Design review of a minibinder against a Flavobacterium DUF4304 protein

The target is a DUF4304 domain-containing protein from an unclassified Flavobacterium, possibly just one domain of it.

Target sequence: MDYKMTPEEELAKIQNVFGSFFMRHGFKLKSAGLQEIIFENNYSELLFDFDNFGMRFGYMAPPVIIYIDKASSTRYAIMSLVEHFHEVDFQLLFDDLWKTKGFGYYETWHNMIEEYLEAIISDSSFSWVNEFSLRK

Starting design: SKEEIIKRKLEKIRKYAKKRKKRLGEKLSPEVLGIPAMFFRQDLFAENRDFSKEEIKKGLEEVVKIVEEVYNE

The predicted pose of the binder on its target:
């Protein structure tokens, strides 16, 4: 039997780890369900997607975390944004924190977001959208 | 093309799986399969293309095959 988690349990984990980040940037809970949990502020959404697309890995799959710009409805891979603006190998840095240094899964995401993404998405002029969109 | 995008993302997963195996010395397990799948999902989902659930699922099946190949070498 696969491990089962309620939306309330996952929400509690997320809020415990991301609470200060959410408060600083005005994120509030928009919705919480079995396949996704969404936080939003005036200009963006953070989507935690638990949909495994019917694949069974014999464990609870970690959620994917996606940044969404509300004005354009454009979805951004946090990994792609970070790699574009910081020229780093996101996957190796993620593994270092998570598996080598022993951070929790959500704590690893939180650390990566604070270190590399926060300044990018805090720019209320959205200047980063133009620079990223001009790239091929 | 969608097919070329998926091919590039799968090759990225192969490179990642090889690096991870070498760094961590892990044996094949559900976690070892699922983490590359998570990175593939994020990378593909954010391409802002009209990938169907079936196309994403097929890609995830290829991720599993690739990781199994890497860990059984």
């Amino acid at each position: 039997m696969d491990y089962k988690m309620t939306p309330e349990e996952e929400l509690a984990k997320i809020q415990n780890v991301f609470g200060s980040f959410f408060m600083r940037h005005g994120f509030k809970l928009k919705s919480a369900g079995l396949q996704e949990i969404i936080f939003e502020n005036n200009y963006s959404e953070l989507l935690f997607d638990f949909d495994n697309f019917g694949m069974r890995f014999g464990y609870m799959a970690p959620p994917v975390i996606i940044y969404i710009d509300k004005a354009s409805s454009t979805r951004y891979a946090i990994m792609s944004l970070v790699e574009h603006f910081h020229e780093v190998d996101f996957q190796l840095l993620f593994d270092d924190l998570w598996k080598t240094k022993g951070f929790g899964y959500y704590e690893t995401w939180h650390n990566m977001i604070e270190e590399y993404l926060e300044a990018i998405i805090s720019d209320s002029s959205f200047s980063w959208v133009n620079e990223f969109s001009l790239r091929k | 093309s969608k097919e070329e995008i998926i091919k590039r993302k799968l090759e990225k997963i192969r490179k990642y799986a090889k690096k991870r195996k070498k760094r961590l010395g892990e044996k094949l397990s559900p976690e070892v399969l699922g983490i590359p799948a998570m990175f593939f999902r994020q990378d593909l989902f954010a391409e802002n293309r009209d990938f169907s659930k079936e196309e994403i699922k097929k890609g995830l099946e290829e991720v599993v095959k690739i990781v199994e190949e890497v860990y059984n070498e």

All structures here are computer models, and every effect on binding is predicted from them, not measured.

The starting design has 73 residues in three helices. Helix 1 makes largely charged contacts with the target's E83, D89, D95 and D96. Helix 2 lays M38 and F39 against an aromatic patch formed by the target's F90, F94 and Y105, while its R41, Q42, F45 and A46 reach the neighboring strands and loops. Helix 3 covers the target loop carrying F53, M55 and F57. Substitutions always refer to the binder, and each variant is built on and compared with the template, the best design so far.

1. The F45I variant's predicted affinity is higher than the template's. On helix 2, phenylalanine lies against the target's strand residues I66 and R75. Isoleucine keeps I66 and trades R75 for D49, which suggests that a compact aliphatic group fits this surface better than a ring. F45I enters the template.

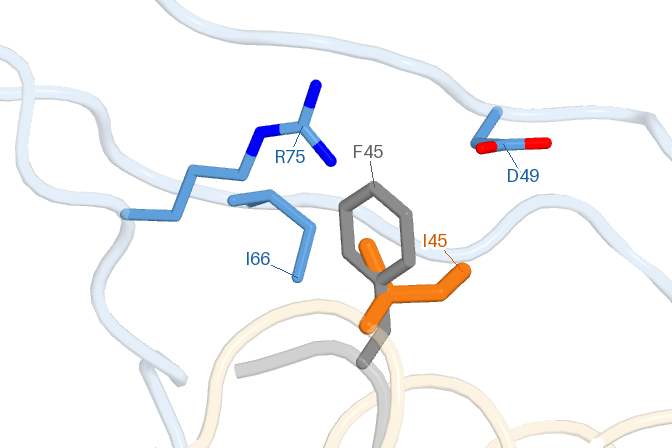
F45I beside target D49, I66 and R75, with the old side chain gray, the new one orange and the target's residues blue. Only one of the repeated predictions is pictured each time, with dashes for its possible hydrogen bonds; some don't hold up in repeat predictions, and the text doesn't count them.

2. With A46V against the template, the computed advantage goes to the template. Alanine, on helix 2, sits against the target's Y76 and A77, whereas valine reaches only A77. A branched side chain may be too bulky for so close an approach.

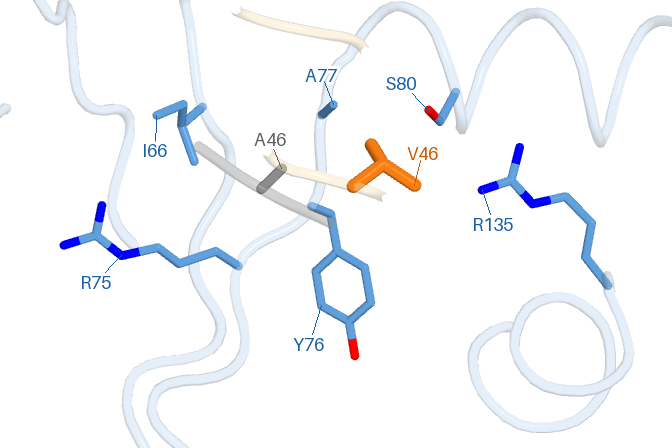
A46V with nearby target residues, including R75, Y76 and A77.

3. Consider F39L, which is predicted to weaken binding. The helix 2 phenylalanine nestles among the target's M79, F90, Q91 and F94. Leucine loses F94, which the binder's I35 picks up. The smaller side chain probably fills this largely hydrophobic site less completely.

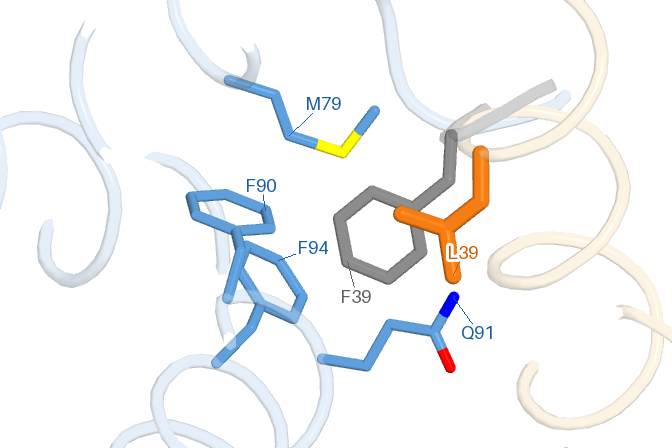
F39L among target M79, F90, Q91 and F94.

4. I56L appears to lower affinity in the model. Both isomers touch the target's F53 from helix 3, so the local contacts do not explain the result. Farther away, the binder's Q42 loses its hydrogen bond to the backbone of target M79, though any causal link is uncertain.

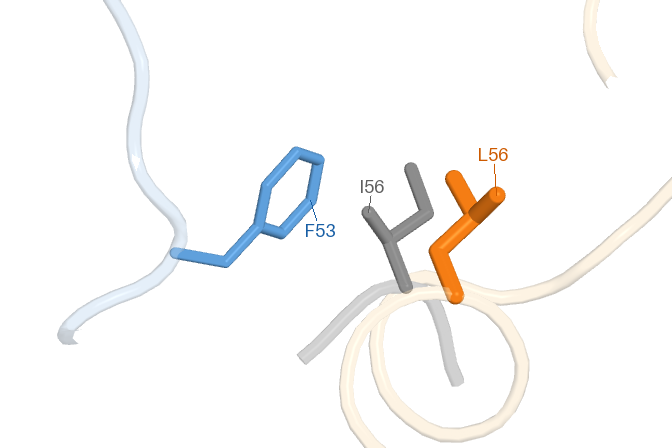
I56L next to target F53.

5. Between Y16K and the template, predicted binding favors the template. The helix 1 tyrosine rests on the target's Q91 and D95 and hydrogen-bonds to D95. Lysine exchanges all of this for a salt bridge with target D89, which perhaps cannot make up for leaving Q91 uncovered.

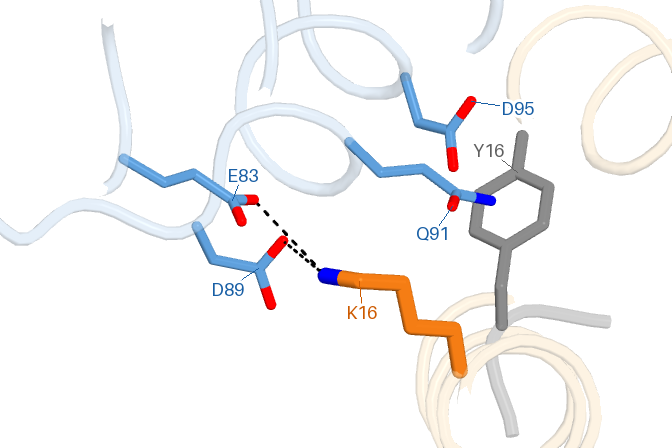
Y16K with target E83, D89, Q91 and D95.

6. E26D/I56F is expected to leave binding about the same. In the loop after helix 1, E26 only grazes the target's K99, and the shorter aspartate has no lasting contact. At position 56, phenylalanine meets target F53 as isoleucine does. The pair is tolerated, and the template stays.

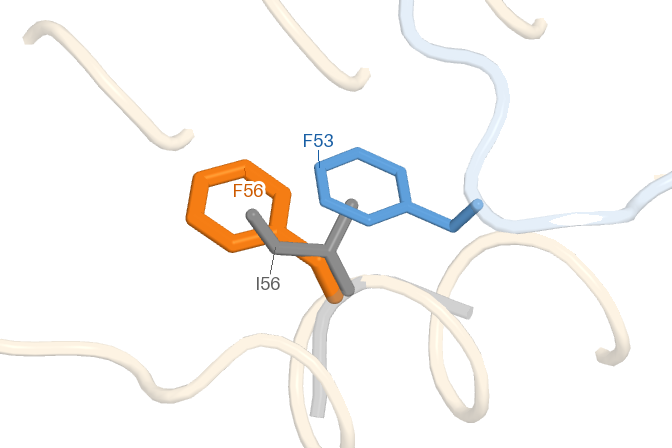
I56F next to target F53.

7. The Q42E variant's modelled affinity roughly matches the template's. Glutamine, on helix 2, lies among the target's V64, I66, A77 and M79 and hydrogen-bonds to the backbone of I78 and M79. Glutamate keeps these bonds, trading I66 for W109. Its similar shape and hydrogen-bond-accepting tip probably account for the tie, and Q42 is retained.

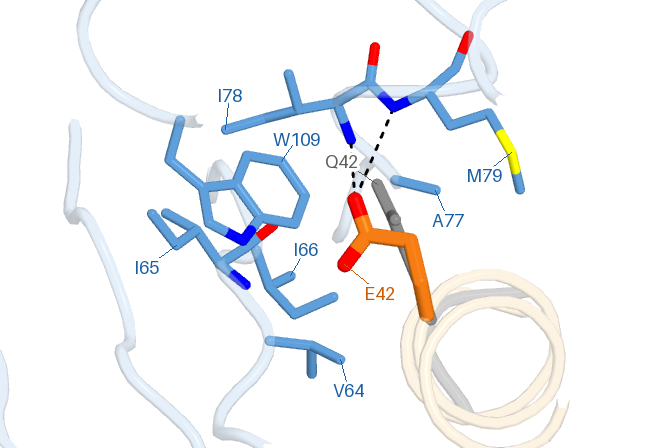
Q42E with target V64, I65, I66, A77, I78, M79 and W109.

8. K12W/F39M against the template gives a large predicted advantage to the template. On helix 1, tryptophan gives up lysine's salt bridge with target E83 and finds no stable partner. Methionine at 39 keeps only target Q91, and the binder's M38 also loses target F94 and Y105. Loosening at the aromatic patch is a plausible cause, but the substitutions cannot be separated.

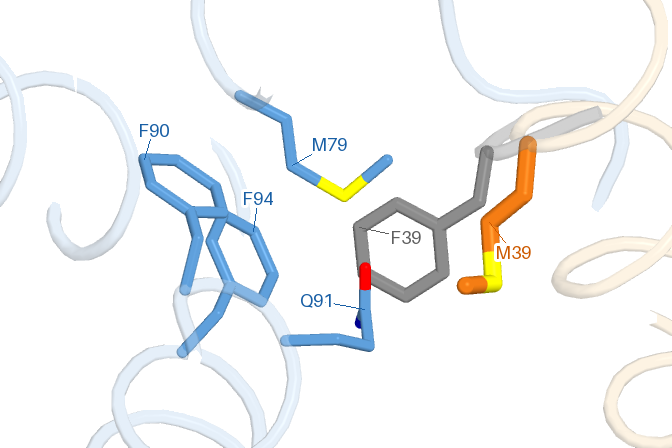
F39M among target M79, F90, Q91 and F94.

9. Consider Q42F/K57E, for which weaker binding is computed. Phenylalanine at 42 makes broad contact, including the target's I65, I78 and W109, but its ring cannot form glutamine's backbone hydrogen bonds. On helix 3, position 57 leaves target M55 for a salt bridge with target R56 and contact with target F57. The lost hydrogen bonds may matter, though either substitution could be responsible.

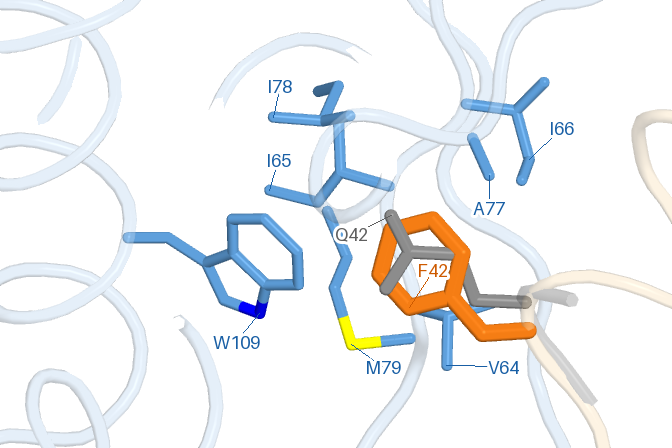
Q42F with target V64, I65, I66, A77, I78, M79 and W109.

10. Y16M/K19R seems to raise affinity in the model. On helix 1, methionine gives up target D95 but, unlike the earlier lysine, still covers Q91. Arginine keeps the salt bridge with target D89 and adds a hydrogen bond to Q91 and contact with L92. Its longer reach may help, although neither substitution is tested alone. The gain comes even though the binder's M38 and F39 lose target F94 in this model. Both substitutions are carried forward.

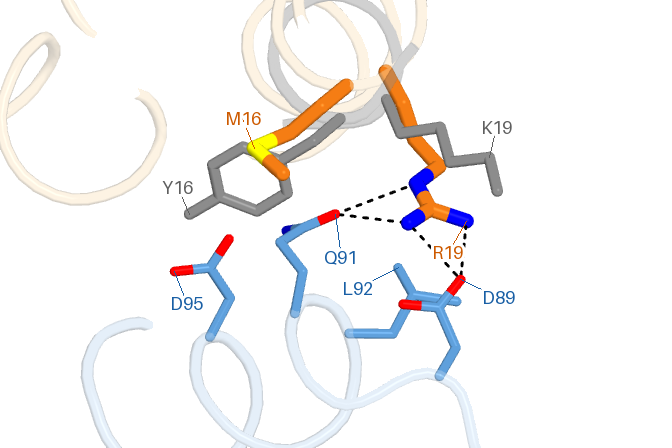
K19R and Y16M with target D89, Q91, L92 and D95.

11. For K57R and the template, predicted binding is about a tie. Lysine at this helix 3 position now leans on the target's F53, and arginine does likewise. With charge and partner preserved, little seems to change, and K57 stays.

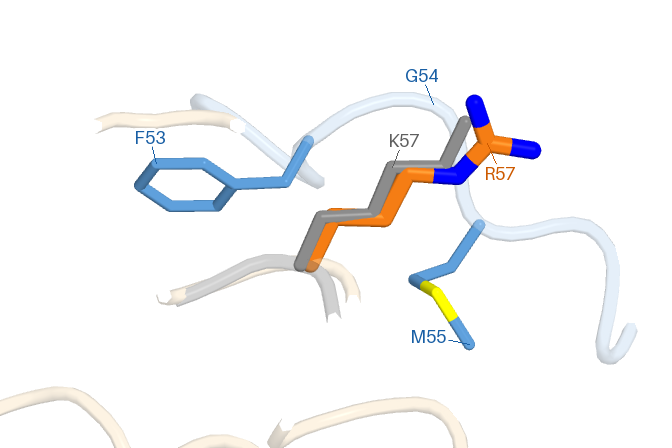
K57R near target F53, G54 and M55.

12. R49I is predicted to have little effect on binding. The arginine, in the loop after helix 2, touches the target's R75 and brings like charges together. Isoleucine makes no persistent contact. Relief of repulsion may offset the lost contact, or the position may simply matter little. The template is unchanged.

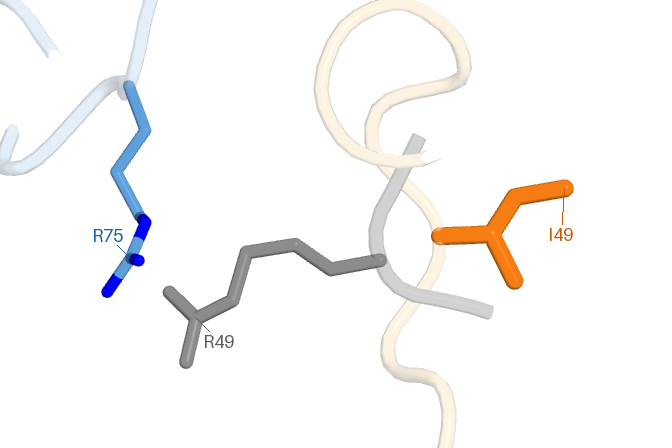
R49I near target R75.

13. The P36N variant's computed affinity exceeds the template's. Neither residue has a lasting target contact, so the effect is presumably indirect. Proline within helix 2 lacks the amide hydrogen needed for regular helical bonding, and replacing it may let the binder settle differently. The binder's R20 now hydrogen-bonds to target Q91 in place of R19, and both R20 and L24 close onto target D95. P36N joins the template.

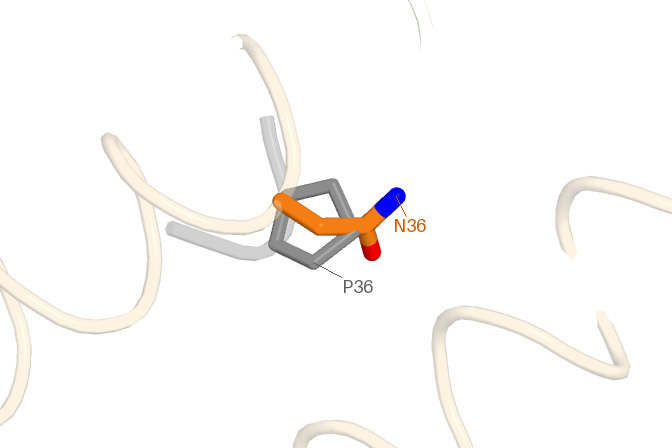
P36N, with no target residue close enough to be drawn.

14. Set F39N/N48Q against the template, and the modelled advantage lies with the template. F39, here again touching the target's M79, F90, Q91 and F94, becomes a small polar residue that merely brushes M79 and Q91. In the loop, glutamine at 48 gains a hydrogen bond to the backbone of target R75. Given F39L, the vacated hydrophobic site is the likelier cause, though this pair does not isolate it.

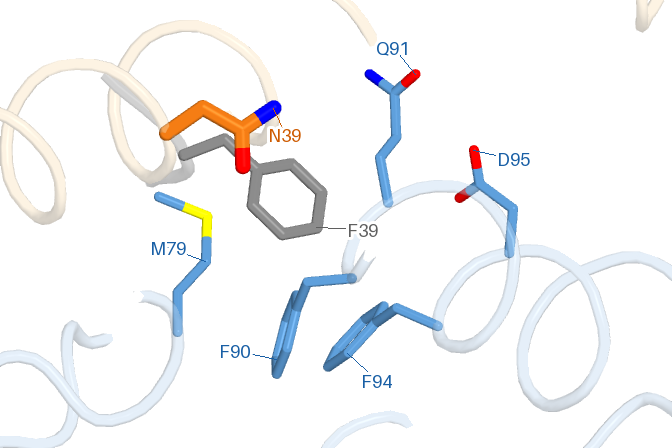
F39N with target M79, F90, Q91, F94 and D95.

15. Consider R20L, which is predicted to weaken binding greatly. The helix 1 arginine lies along the target's D95, forms a salt bridge with it and hydrogen-bonds to Q91. Leucine still touches D95 but supplies neither polar interaction, and the binder's E26 also loses its salt bridge with target K99. This acidic stretch appears to need a charged, hydrogen-bonding partner.

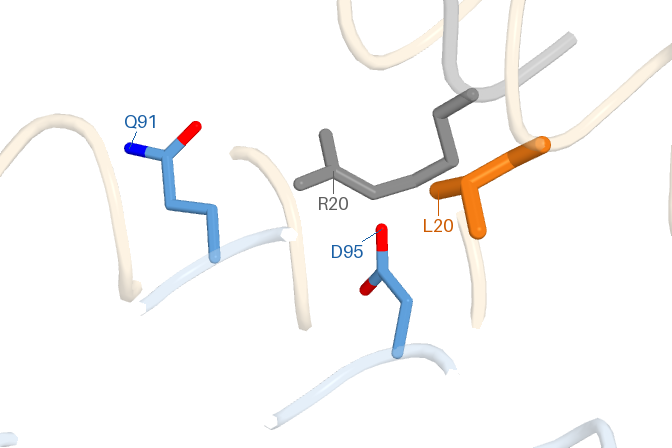
R20L facing target Q91 and D95.

16. The Q42R/K53E variant's predicted affinity falls far below the template's. Arginine at 42 reaches the target's E83 for a salt bridge but abandons the backbone hydrogen bonds to I65, I78 and M79. On helix 3, glutamate at 53 still touches target F53 but loses lysine's salt bridge with target D51. Either loss could be costly, and their shares are unknown.

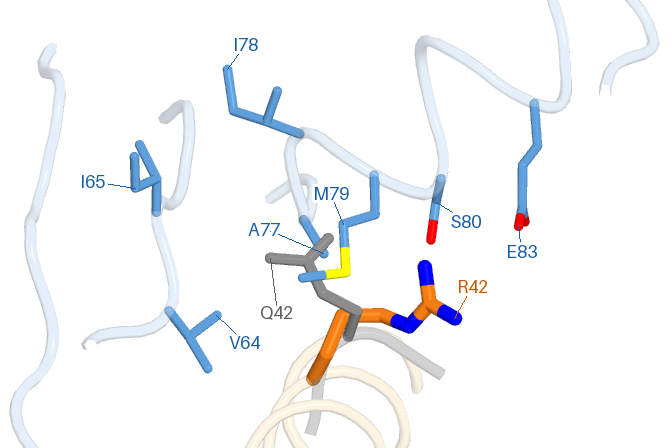
Q42R with target V64, I65, A77, I78, M79, S80 and E83.

17. Q42F on its own against the template is, by prediction, heavily in the template's favor. The ring touches the target's V64, I65, A77, I78, M79 and W109, but glutamine's backbone hydrogen bonds are gone. Read alongside the neutral Q42E, this suggests that the pocket needs its backbone groups satisfied more than it needs hydrophobic bulk.

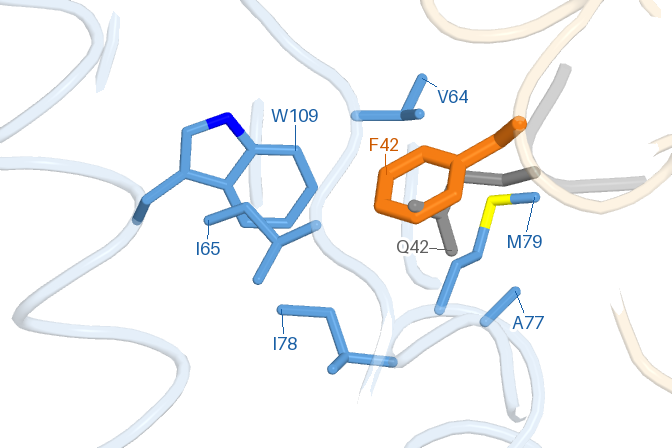
Q42F with target V64, I65, A77, I78, M79 and W109.

18. N48Y is expected to worsen binding. The loop asparagine only skims the target's T74 and K136, and tyrosine finds no regular partner, so the local contacts explain little. At a distance, the binder's R20 loses its hydrogen bond to target Q91 and its close fit against D95, which may contribute.

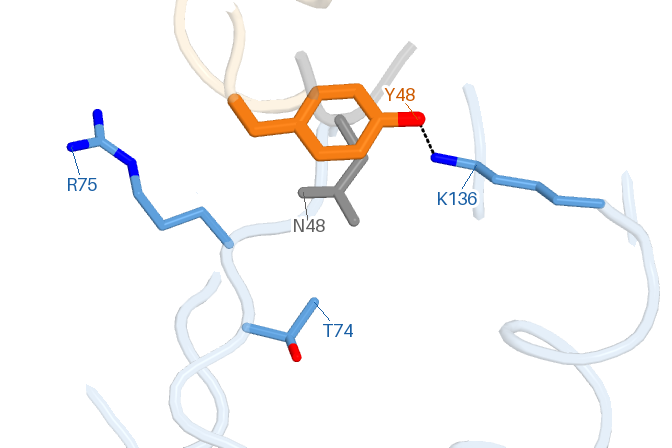
N48Y near target T74, R75 and K136.

The best design overall is variant 13, carrying Y16M/K19R/P36N/F45I. Its interface is modelled with confidence, and it is predicted to bind far better than the starting design.

Final design: SKEEIIKRKLEKIRKMAKRRKKRLGEKLSPEVLGINAMFFRQDLIAENRDFSKEEIKKGLEEVVKIVEEVYNE

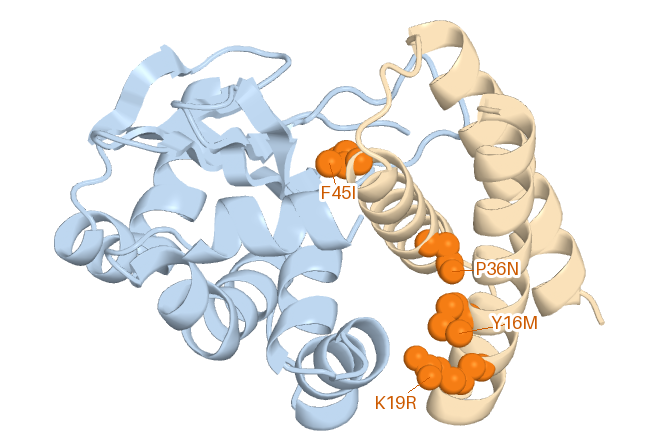
The whole final complex, with the target pale blue, the binder pale orange and the side chains that differ from the start as orange spheres.

For this target, the predictions favor a hydrophobic center with well-matched polar contacts. On binder helix 2, position 39 does best as phenylalanine, sharing the target's aromatic patch with I35 and M38; every variant with a smaller residue there fares worse. Position 42 wants glutamine or glutamate to hydrogen-bond to the target backbone at I78 and M79. Isoleucine is preferred to phenylalanine at 45, alanine to valine at 46, and asparagine to proline at the non-contacting position 36.

On binder helix 1, the predictions favor arginine at 20, facing target Q91 and D95, and the pairing of M16 with R19 near target Q91 and D89. Helix 3 covers the target's F53, M55 and F57, with the binder's K53 bridging to target D51, though that bridge is never tested alone. Binder positions 49 and 57 tolerate isoleucine and arginine, respectively.

The predictions argue most strongly against replacing the hydrogen-bonding side chains at binder positions 20 and 42 with hydrophobic ones. They also disfavor lysine at 16, tyrosine at 48 and leucine at 56, and give no support to trading a well-seated contact for a new salt bridge.